The target is a mannitol dehydrogenase C-terminal domain-containing protein from Actinomadura: MAGEPPEEVRGIAAAAVGTADLDRAVADADLIVLSAGEGKVAEVARHLVPGLAARRGRPLDVWVVGNADCARRVRGALAGTAEARGTALPPLGVAGAVARVAVSRGSWHEPGVPEFVGDAARRLDVDALPLRLAPPALPGVHTTREFGARLREKLFVFNTGHAFTAYLGWLRGHRTIDTAIRDPFVRPVVTGALLAARRAVLAAYPCLCPGAPWTRRTR

The starting design is an 87-residue minibinder: KIKILFVFNFSDEEFVFELDSENGEGFFIILLLIIFIQESEDFKGNEEIRKRLIEFIEEILKKHKDDFSEEQIEFLRKILDFLKGKS

Co-folded model of the target and the binder:
Amino acid sequence: MAGEPPEEVRGIAAAAVGTADLDRAVADADLIVLSAGEGKVAEVARHLVPGLAARRGRPLDVWVVGNADCARRVRGALAGTAEARGTALPPLGVAGAVARVAVSRGSWHEPGVPEFVGDAARRLDVDALPLRLAPPALPGVHTTREFGARLREKLFVFNTGHAFTAYLGWLRGHRTIDTAIRDPFVRPVVTGALLAARRAVLAAYPCLCPGAPWTRRTR
Amino acid sequence: KIKILFVFNFSDEEFVFELDSENGEGFFIILLLIIFIQESEDFKGNEEIRKRLIEFIEEILKKHKDDFSEEQIEFLRKILDFLKGKS
């Protein structure tokens, strides 16, 4: 062969669920990344069952990305659907994953947003405990045995910053978060609230502190 | 090579992206797009999130088009049209 084949990125557009294309993709996947809202994640997971059954026992990890603990819902939905259909599932590592690339504070934030909110713009923390396979080496992806703490850190800090900016902006007459965060009254209050939220999370979960003895020992 | 299947929902529809990569290139671009789409839906009516997602997709179409298949580009254009129809 004269050269390396190019990287291939393929999509299956808004296809009807239960299609043979979806089942084949699920049967052939080395990893599934599932992302859906807490109210919809079980329904989305249910559609994976035919393809999972077609794996004939080959194990697979499923990373469930979200701001809530959706992994338990996915595990329940997969097990319940497989039982109702009389099908066997392969060994599955259904692991929660928390992205630190939230829209309101990632690469899109205005200058002056506190660094701890925006500085980890490309990070995914995956729960190590339920995994069945060695995770692939993907830049910015980290496994953690402290998933509950990481999830609470993300939810508390994200919700605090977003809610404060929206509420204070509304009180100051702003219609968008972009204009609200530029208000010289709103920005210092939001910044202070985010710093206080981070301090509260680190006090509740010392394992998240940079340089803590247990974080250094995990290397 | 690793075959990563992204499964997500948007506007009561389900979408699947298949990434076939040696080094995980494109992983975070796809993940970022999915998160933006879903955050936009969760905060429906939030003009700033909609604006930022439009800018992100437009940047992909302008500077990163070669990292995506034509099918994926068409999907991005459909999302962009949907978001702009609300402007």
């Amino acid at each position: 062969m004269a050269g390396e084949p190019p990287e291939e990125v393929r999509g299956i557009a808004a296809a009807a669920v239960g299609t043979a294309d979806l089942d084949r993709a699920v049967a052939d996947a080395d990893l599934i990344v599932l992302s859906a809202g807490e109210g919809k994640v079980a329904e989305v997971a249910r559609h994976l069952v035919p393809g999972l059954a077609a794996r004939r026992g080959r194990p697979l990890d499923v990373w469930v990305v979200g701001n809530a603990d959706c992994a338990r819902r996915v595990r329940g939905a997969l097990a319940g659907t497989a039982e109702a259909r009389g099908t066997a599932l392969p060994p599955l590592g259904v692991a929660g994953a928390v992205a630190r690339v939230a829209v309101s504070r990632g690469s899109w934030h205005e200058p002056g947003v506190p660094e701890f909110v925006g500085d980890a713009a490309r990070r995914l923390d995956v729960d190590a405990l339920p995994l069945r396979l060695a995770p692939p080496a993907l830049p910015g992806v980290h496994t953690t045995r402290e998933f509950g703490a990481r999830l609470r850190e993300k939810l508390f800090v994200f919700n605090t910053g977003h809610a404060f900016t929206a509420y204070l902006g509304w009180l100051r007459g702003h219609r968008t978060i972009d204009t609200a965060i530029r208000d010289p009254f709103v920005r210092p209050v939001v910044t202070g609230a985010l710093l206080a939220a981070r301090r509260a999370v680190l006090a509740a979960y010392p394992c998240l502190c940079p340089g803590a003895p247990w974080t250094r020992r995990t290397r | 090579k690793i075959k990563i299947l992204f499964v997500f929902n948007f506007s009561d529809e389900e979408f699947v992206f298949e990434l076939d990569s040696e080094n995980g290139e494109g992983f975070f671009i796809i993940l970022l797009l999915i998160i933006f789409i879903q955050e936009s839906e969760d905060f429906k009516g939030n003009e700033e999130i909609r604006k930022r997602l439009i800018e992100f997709i437009e940047e992909i179409l302008k500077k990163h088009k070669d990292d995506f298949s034509e099918e994926q580009i068409e999907f991005l254009r459909k999302i962009l049209d949907f978001l702009k129809g609300k402007s």

The binder's first strand pairs with the target strand running from Leu31 to Ser35, and its second strand follows the target's N-terminal segment. Its first helix lies over a largely hydrophobic patch that includes target Val33, Trp63, Val101, Leu124 and Val141. Nothing here is measured in a lab: structures and outcomes alike come from computational prediction. Each design makes one mutation in the template, the best binder so far, and is compared with it.

## Design 1: Phe27Tyr

Phe27Tyr is predicted to reduce affinity for the target. In the first helix, Phe27 nestles among target Val33, Trp63, Leu124, Leu138 and Val141. Tyrosine keeps none of these contacts steadily, and the binder shifts. This greasy pocket probably accommodates an added hydroxyl poorly.

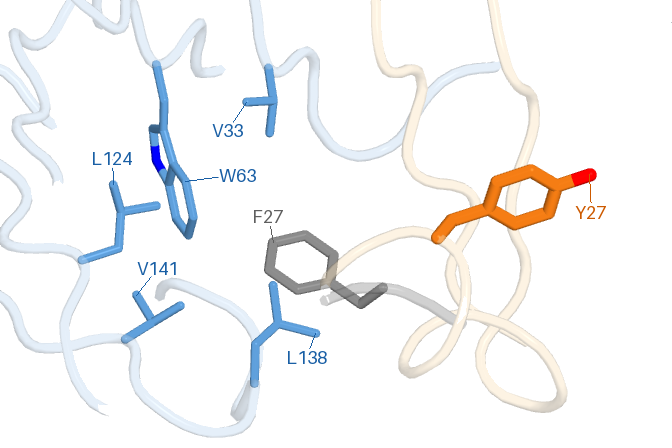
Phe27Tyr beside target Val33, Trp63, Leu124, Leu138 and Val141, with the old side chain gray, the new one orange and target residues blue. Here and below, any dashes link polar atoms that lie close in one sampled model; the text follows the consensus of the predictions, so the two can differ.

## Design 2: Ile49Val

For Ile49Val, the model expects binding to hold. Neither side chain makes lasting contact with the target from this spot in the second helix. The binder moves and its Phe36 leaves target Val103, at no apparent cost.

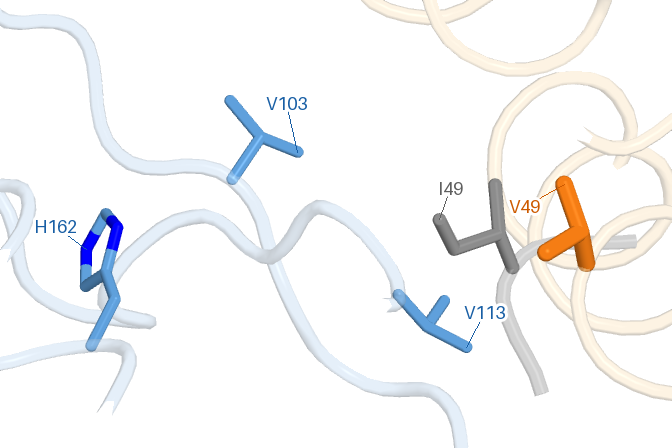
Ile49Val with target Val103, Val113 and His162.

## Design 3: Phe17Arg

Phe17Arg gives much weaker computed binding. Phe17, in the second strand, rests against target Gly11, whereas the arginine variant cannot be placed reliably. Glycine leaves backbone exposed, which may suit a flat ring better than a flexible, charged chain.

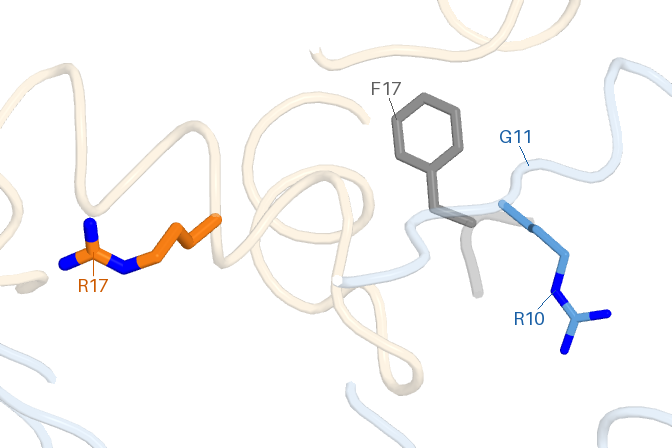
Phe17Arg, laid onto the earlier design's pose, with target Arg10 and Gly11.

## Design 4: Phe27Arg

With Phe27Arg, the modelled complex weakens. Like tyrosine, arginine gives up the hydrophobic pocket, and in the shifted pose binder Phe28 also loses target Arg122 and Arg123. Both replacements bring polar groups, suggesting that the pocket prefers a purely nonpolar occupant.

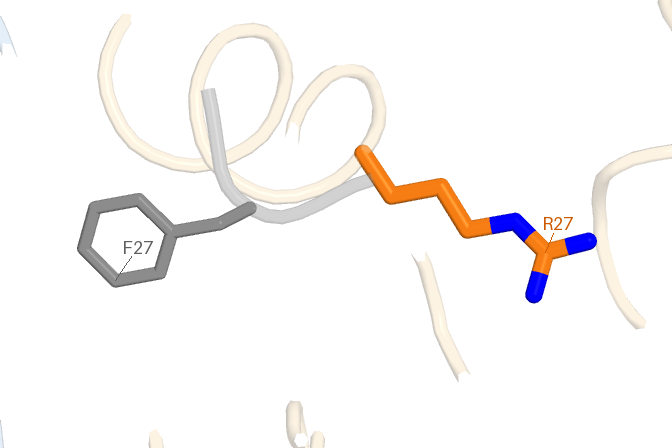
Phe27Arg, with the old binder laid onto the new pose and no target residue close enough to draw.

## Design 5: Phe8Tyr

Phe8Tyr sends predicted binding sharply down. Phe8, in the first strand, leans on target Ser35, and with tyrosine no dependable binding arrangement emerges. One might expect a hydroxyl to suit a serine neighbour, and the contacts do not explain so large a loss.

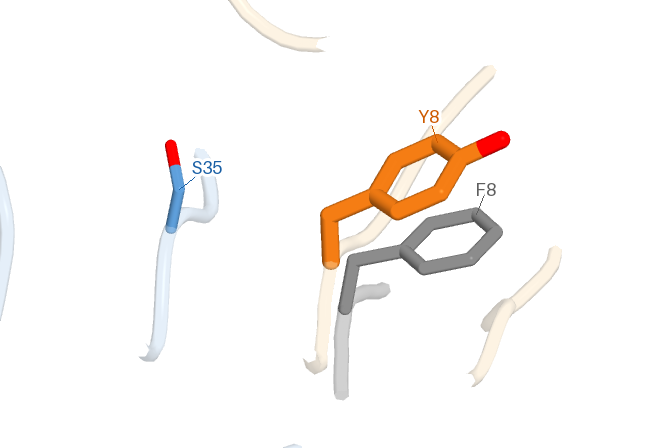
Phe8Tyr beside target Ser35.

## Design 6: Lys3Leu

The binder with Lys3Leu is predicted to be a much weaker hit than the template. Lys3 makes backbone hydrogen bonds to target Asp30 and Leu31. Leu3 instead bonds to target Leu31 and Val33 and touches Ala25, Val26, Ala29 and Ile32, much as binder Leu5 does in the template. The strand appears to slip by two residues, so the new hydrophobic contacts may come at the price of the original pairing.

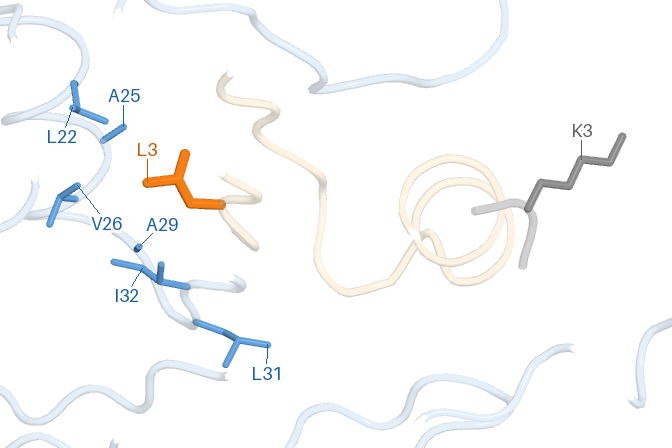
Lys3Leu, with the old binder laid onto the new pose, among target Leu22, Ala25, Val26, Ala29, Leu31 and Ile32.

## Design 7: Ile35Trp

Ile35Trp is predicted to preserve affinity. From the first helix, Ile35 only grazes target Ala99 and Val101, while the larger tryptophan settles against Val101 and Val103. However, the pose changes and binder Leu31 loses target Leu124, so gain and loss may cancel.

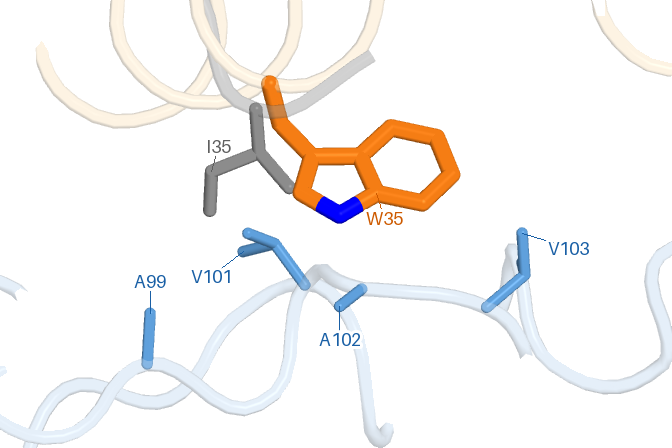
Ile35Trp with target Ala99, Val101, Ala102 and Val103.

## Design 8: Asp20Arg

For Asp20Arg, the model expects binding to stay level. Asp20, in the second strand, shares a backbone hydrogen bond with target Glu8 but also puts two negative charges close together. Arginine removes that repulsion, yet finds no stable partner as the binder shifts, plausibly an even trade.

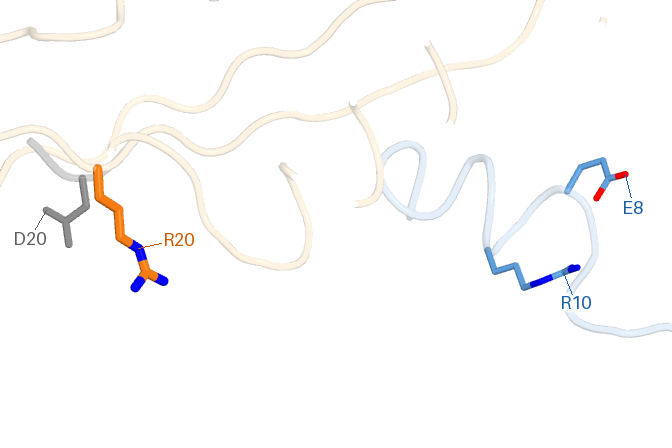
Asp20Arg near target Glu8 and Arg10.

## Design 9: Leu19Met

Computed binding is essentially unaltered by Leu19Met. This second-strand side chain swaps contact with target Val9 for Glu7, and binder Glu25 and Gly26 gain backbone hydrogen bonds to Glu7. These extra contacts bring no clear benefit, and the template is still the starting design.

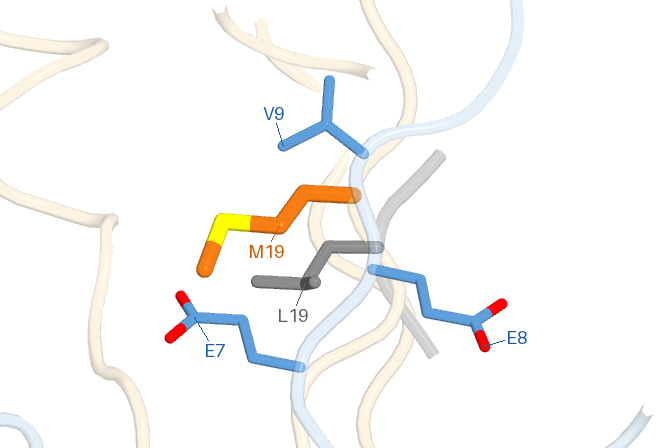
Leu19Met alongside target Glu7, Glu8 and Val9.

## Design 10: Leu31Pro

Leu31Pro greatly weakens the modelled complex. Binder Leu31 meets target Leu124 from within the first helix, and the proline variant has no trustworthy pose. Proline lacks the backbone NH that a helix needs, so it likely distorts the segment that also carries Phe27 and Phe28.

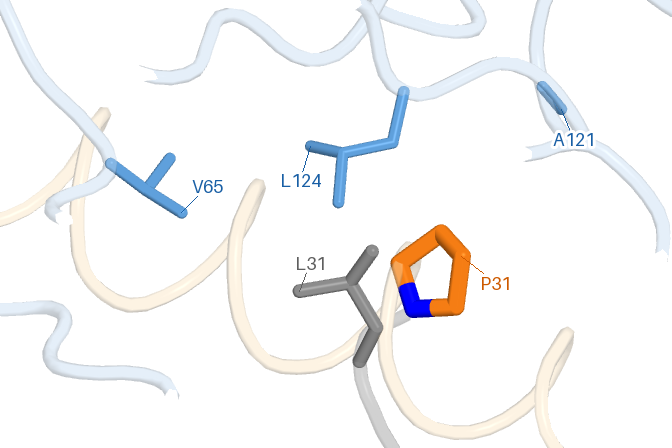
Leu31Pro with target Val65, Ala121 and Leu124.

## Design 11: Leu5Ala

Leu5Ala sends predicted binding up. Alanine keeps the first strand's backbone hydrogen bonds to target Leu31 and Val33 but drops leucine's contacts with Ala25, Val26 and Ile32. The binder resettles, with its Val7 reaching target Leu22 and Leu34 and its Glu18 reaching Ala25. A small side chain may let the surrounding surfaces fit together better. This design becomes the template.

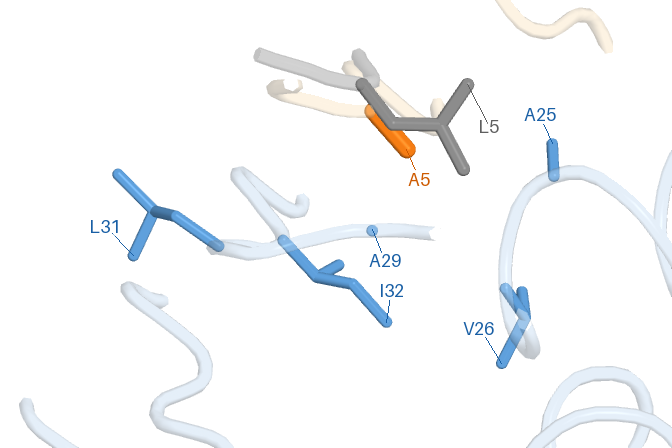
Leu5Ala facing target Ala25, Val26, Ala29, Leu31 and Ile32.

## Design 12: Gln38Asn

The binder with Gln38Asn is predicted to be a much stronger hit than the template. Gln38, in the first helix, hydrogen-bonds to target Ser35. Asparagine, one carbon shorter, instead touches target Ala36 and bonds to the backbone of Gly37. Binder Ile34 gains target Ser35 and binder Ile35 gains Val65, although binder Phe8, Asn9 and Glu14 each lose a contact. The shorter amide probably lets the helix sit more snugly. The template now carries Leu5Ala + Gln38Asn.

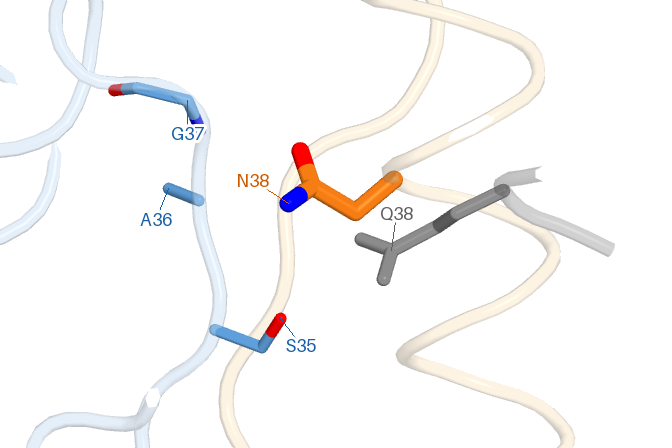
Gln38Asn with target Ser35, Ala36 and Gly37.

## Design 13: Asn9Glu

Asn9Glu is predicted to reduce affinity sharply. At the end of the first strand, Asn9 only brushes target Ser35, Ala36, Lys40 and Val44. Glutamate presses against the last two and forms a salt bridge with Lys40, but the binder shifts. The local contacts look favorable and leave the loss unexplained.

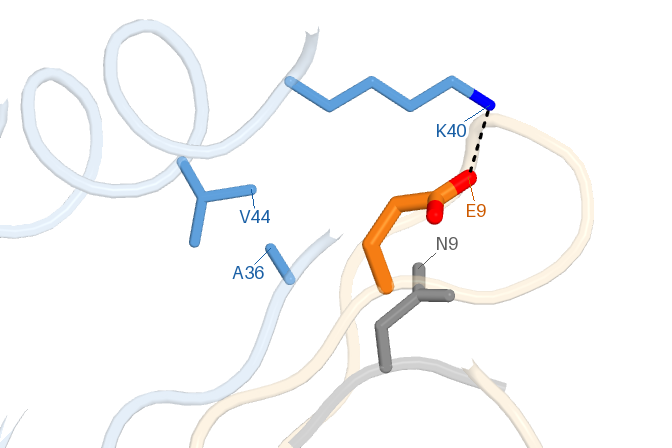
Asn9Glu near target Ala36, Lys40 and Val44.

## Design 14: Glu71Lys

For Glu71Lys, the model expects binding to fall steeply. Glu71, in the third helix, skims target Gly18, and lysine has no lasting target contact. The pose changes and binder Phe36 leaves target Val103, but Ile49Val loses that contact harmlessly. The charge reversal may matter in ways the contacts do not show.

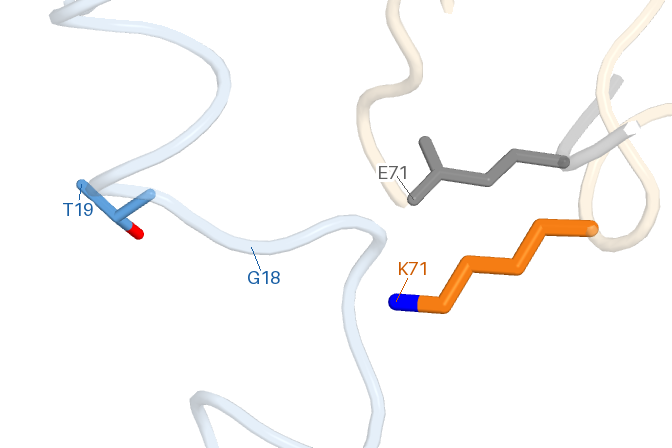
Glu71Lys near target Gly18 and Thr19.

## Design 15: Leu32Glu

Leu32Glu gives weaker computed binding. In the first helix, Leu32 covers target Val101 and Val103. Glutamate keeps Val101, loses Val103 and forms a salt bridge with target Arg122 in a shifted pose. The ion pair apparently does not repay the cost of putting a charge on a hydrophobic surface.

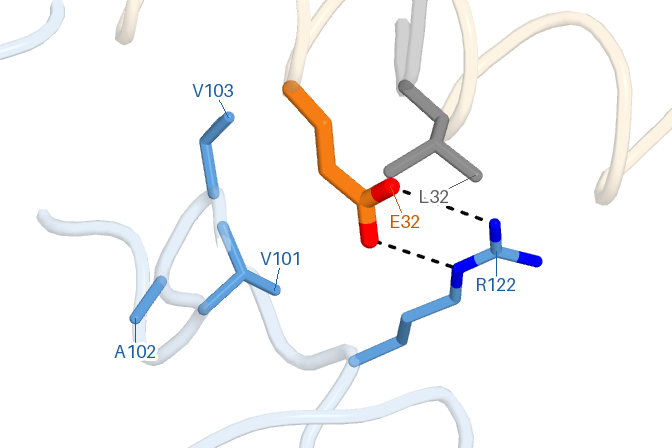
Leu32Glu with target Val101, Ala102, Val103 and Arg122.

## Design 16: Ile29Asp

With Ile29Asp, the modelled complex weakens greatly. Ile29 has no consistent target contact, whereas aspartate forms a salt bridge with target Arg122. The binder moves and its Ile34 loses target Ser35. Aspartate is a poor helix former, so it may unsettle the first helix or draw it out of place.

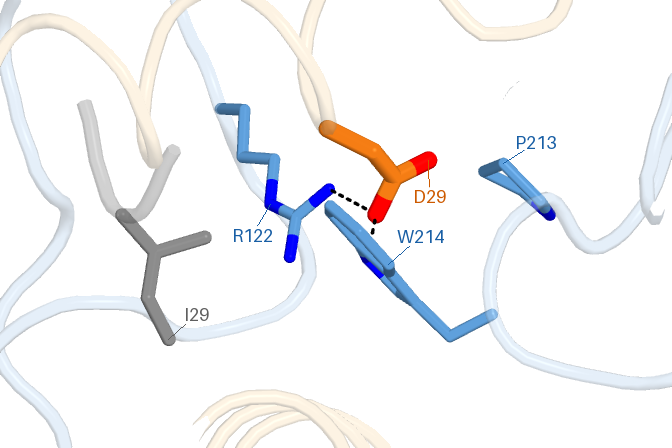
Ile29Asp, with the old binder laid onto the new pose, and target Arg122, Pro213 and Trp214.

## Design 17: Ala5Glu

Ala5Glu sends predicted binding far down. Ala5 pairs through its backbone with target Leu31 and Val33, while the glutamate variant finds no convincing pose. Glutamate would bring both bulk and charge to the nonpolar surface that leucine occupied. All three variants fit the idea that this position prefers something small and uncharged.

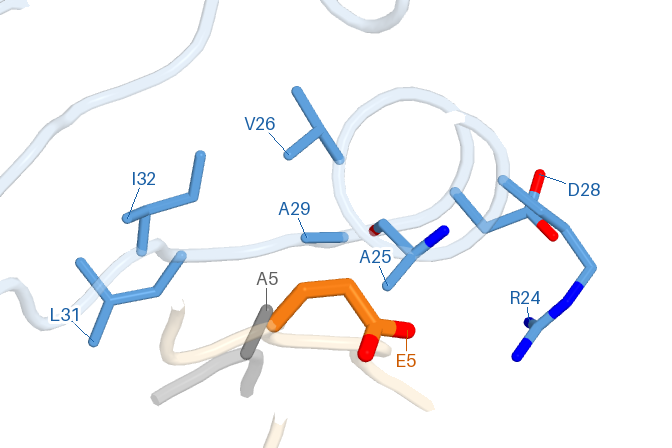
Ala5Glu, laid onto the earlier design's pose, with target Arg24, Ala25, Val26, Asp28, Ala29, Leu31 and Ile32.

## Design 18: Phe36Lys

The binder with Phe36Lys is predicted to be a comparable hit to the template. Phe36 rests on target Val103 from the first helix, while lysine makes only glancing contact with Ala102. The ring seems dispensable, but replacing it offers no gain, so the template stays.

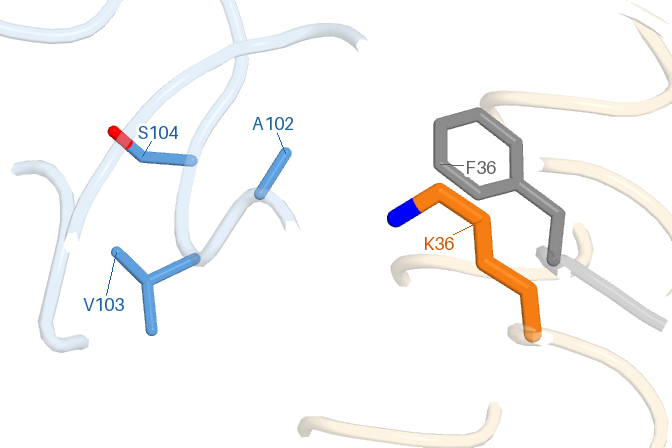
Phe36Lys with target Ala102, Val103 and Ser104.

## What this target wants

The best design overall carries Leu5Ala + Gln38Asn, with a confidently modelled interface and much stronger predicted binding than the starting design: KIKIAFVFNFSDEEFVFELDSENGEGFFIILLLIIFINESEDFKGNEEIRKRLIEFIEEILKKHKDDFSEEQIEFLRKILDFLKGKS

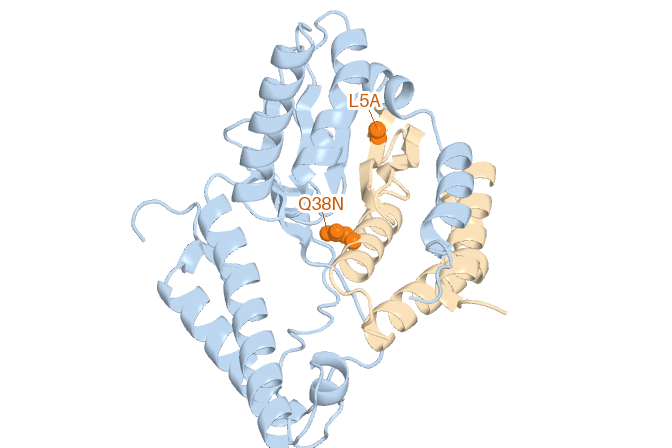
The whole final complex, with the target pale blue, the binder pale orange and the side chains that differ from the start as orange spheres.

The predictions favor a first strand whose backbone pairs, at binder positions 3, 5 and 7, with the target from Asp30 to Ser35. Along it they prefer lysine over leucine at 3, a small alanine at 5, phenylalanine over tyrosine at 8 and asparagine over glutamate at 9.

In the first helix they favor a nonpolar face: Phe27 in the pocket around target Trp63, Leu31 against target Val65 and Leu124, and Leu32 over target Val101 and Val103. Binder Phe28 also makes broad contact, though it is never varied. Position 38 does best with the short amide of asparagine, which reaches the backbone of target Gly37. Binder positions 19, 20, 35, 36 and 49 tolerate the single replacements tried.

The predictions disfavor polar groups at binder position 27, proline within the first helix, and positive charge in place of Phe17 or Glu71. They also argue against adding acidic residues simply to reach target Lys40 or Arg122: each such salt bridge comes with a shifted pose and weaker computed binding.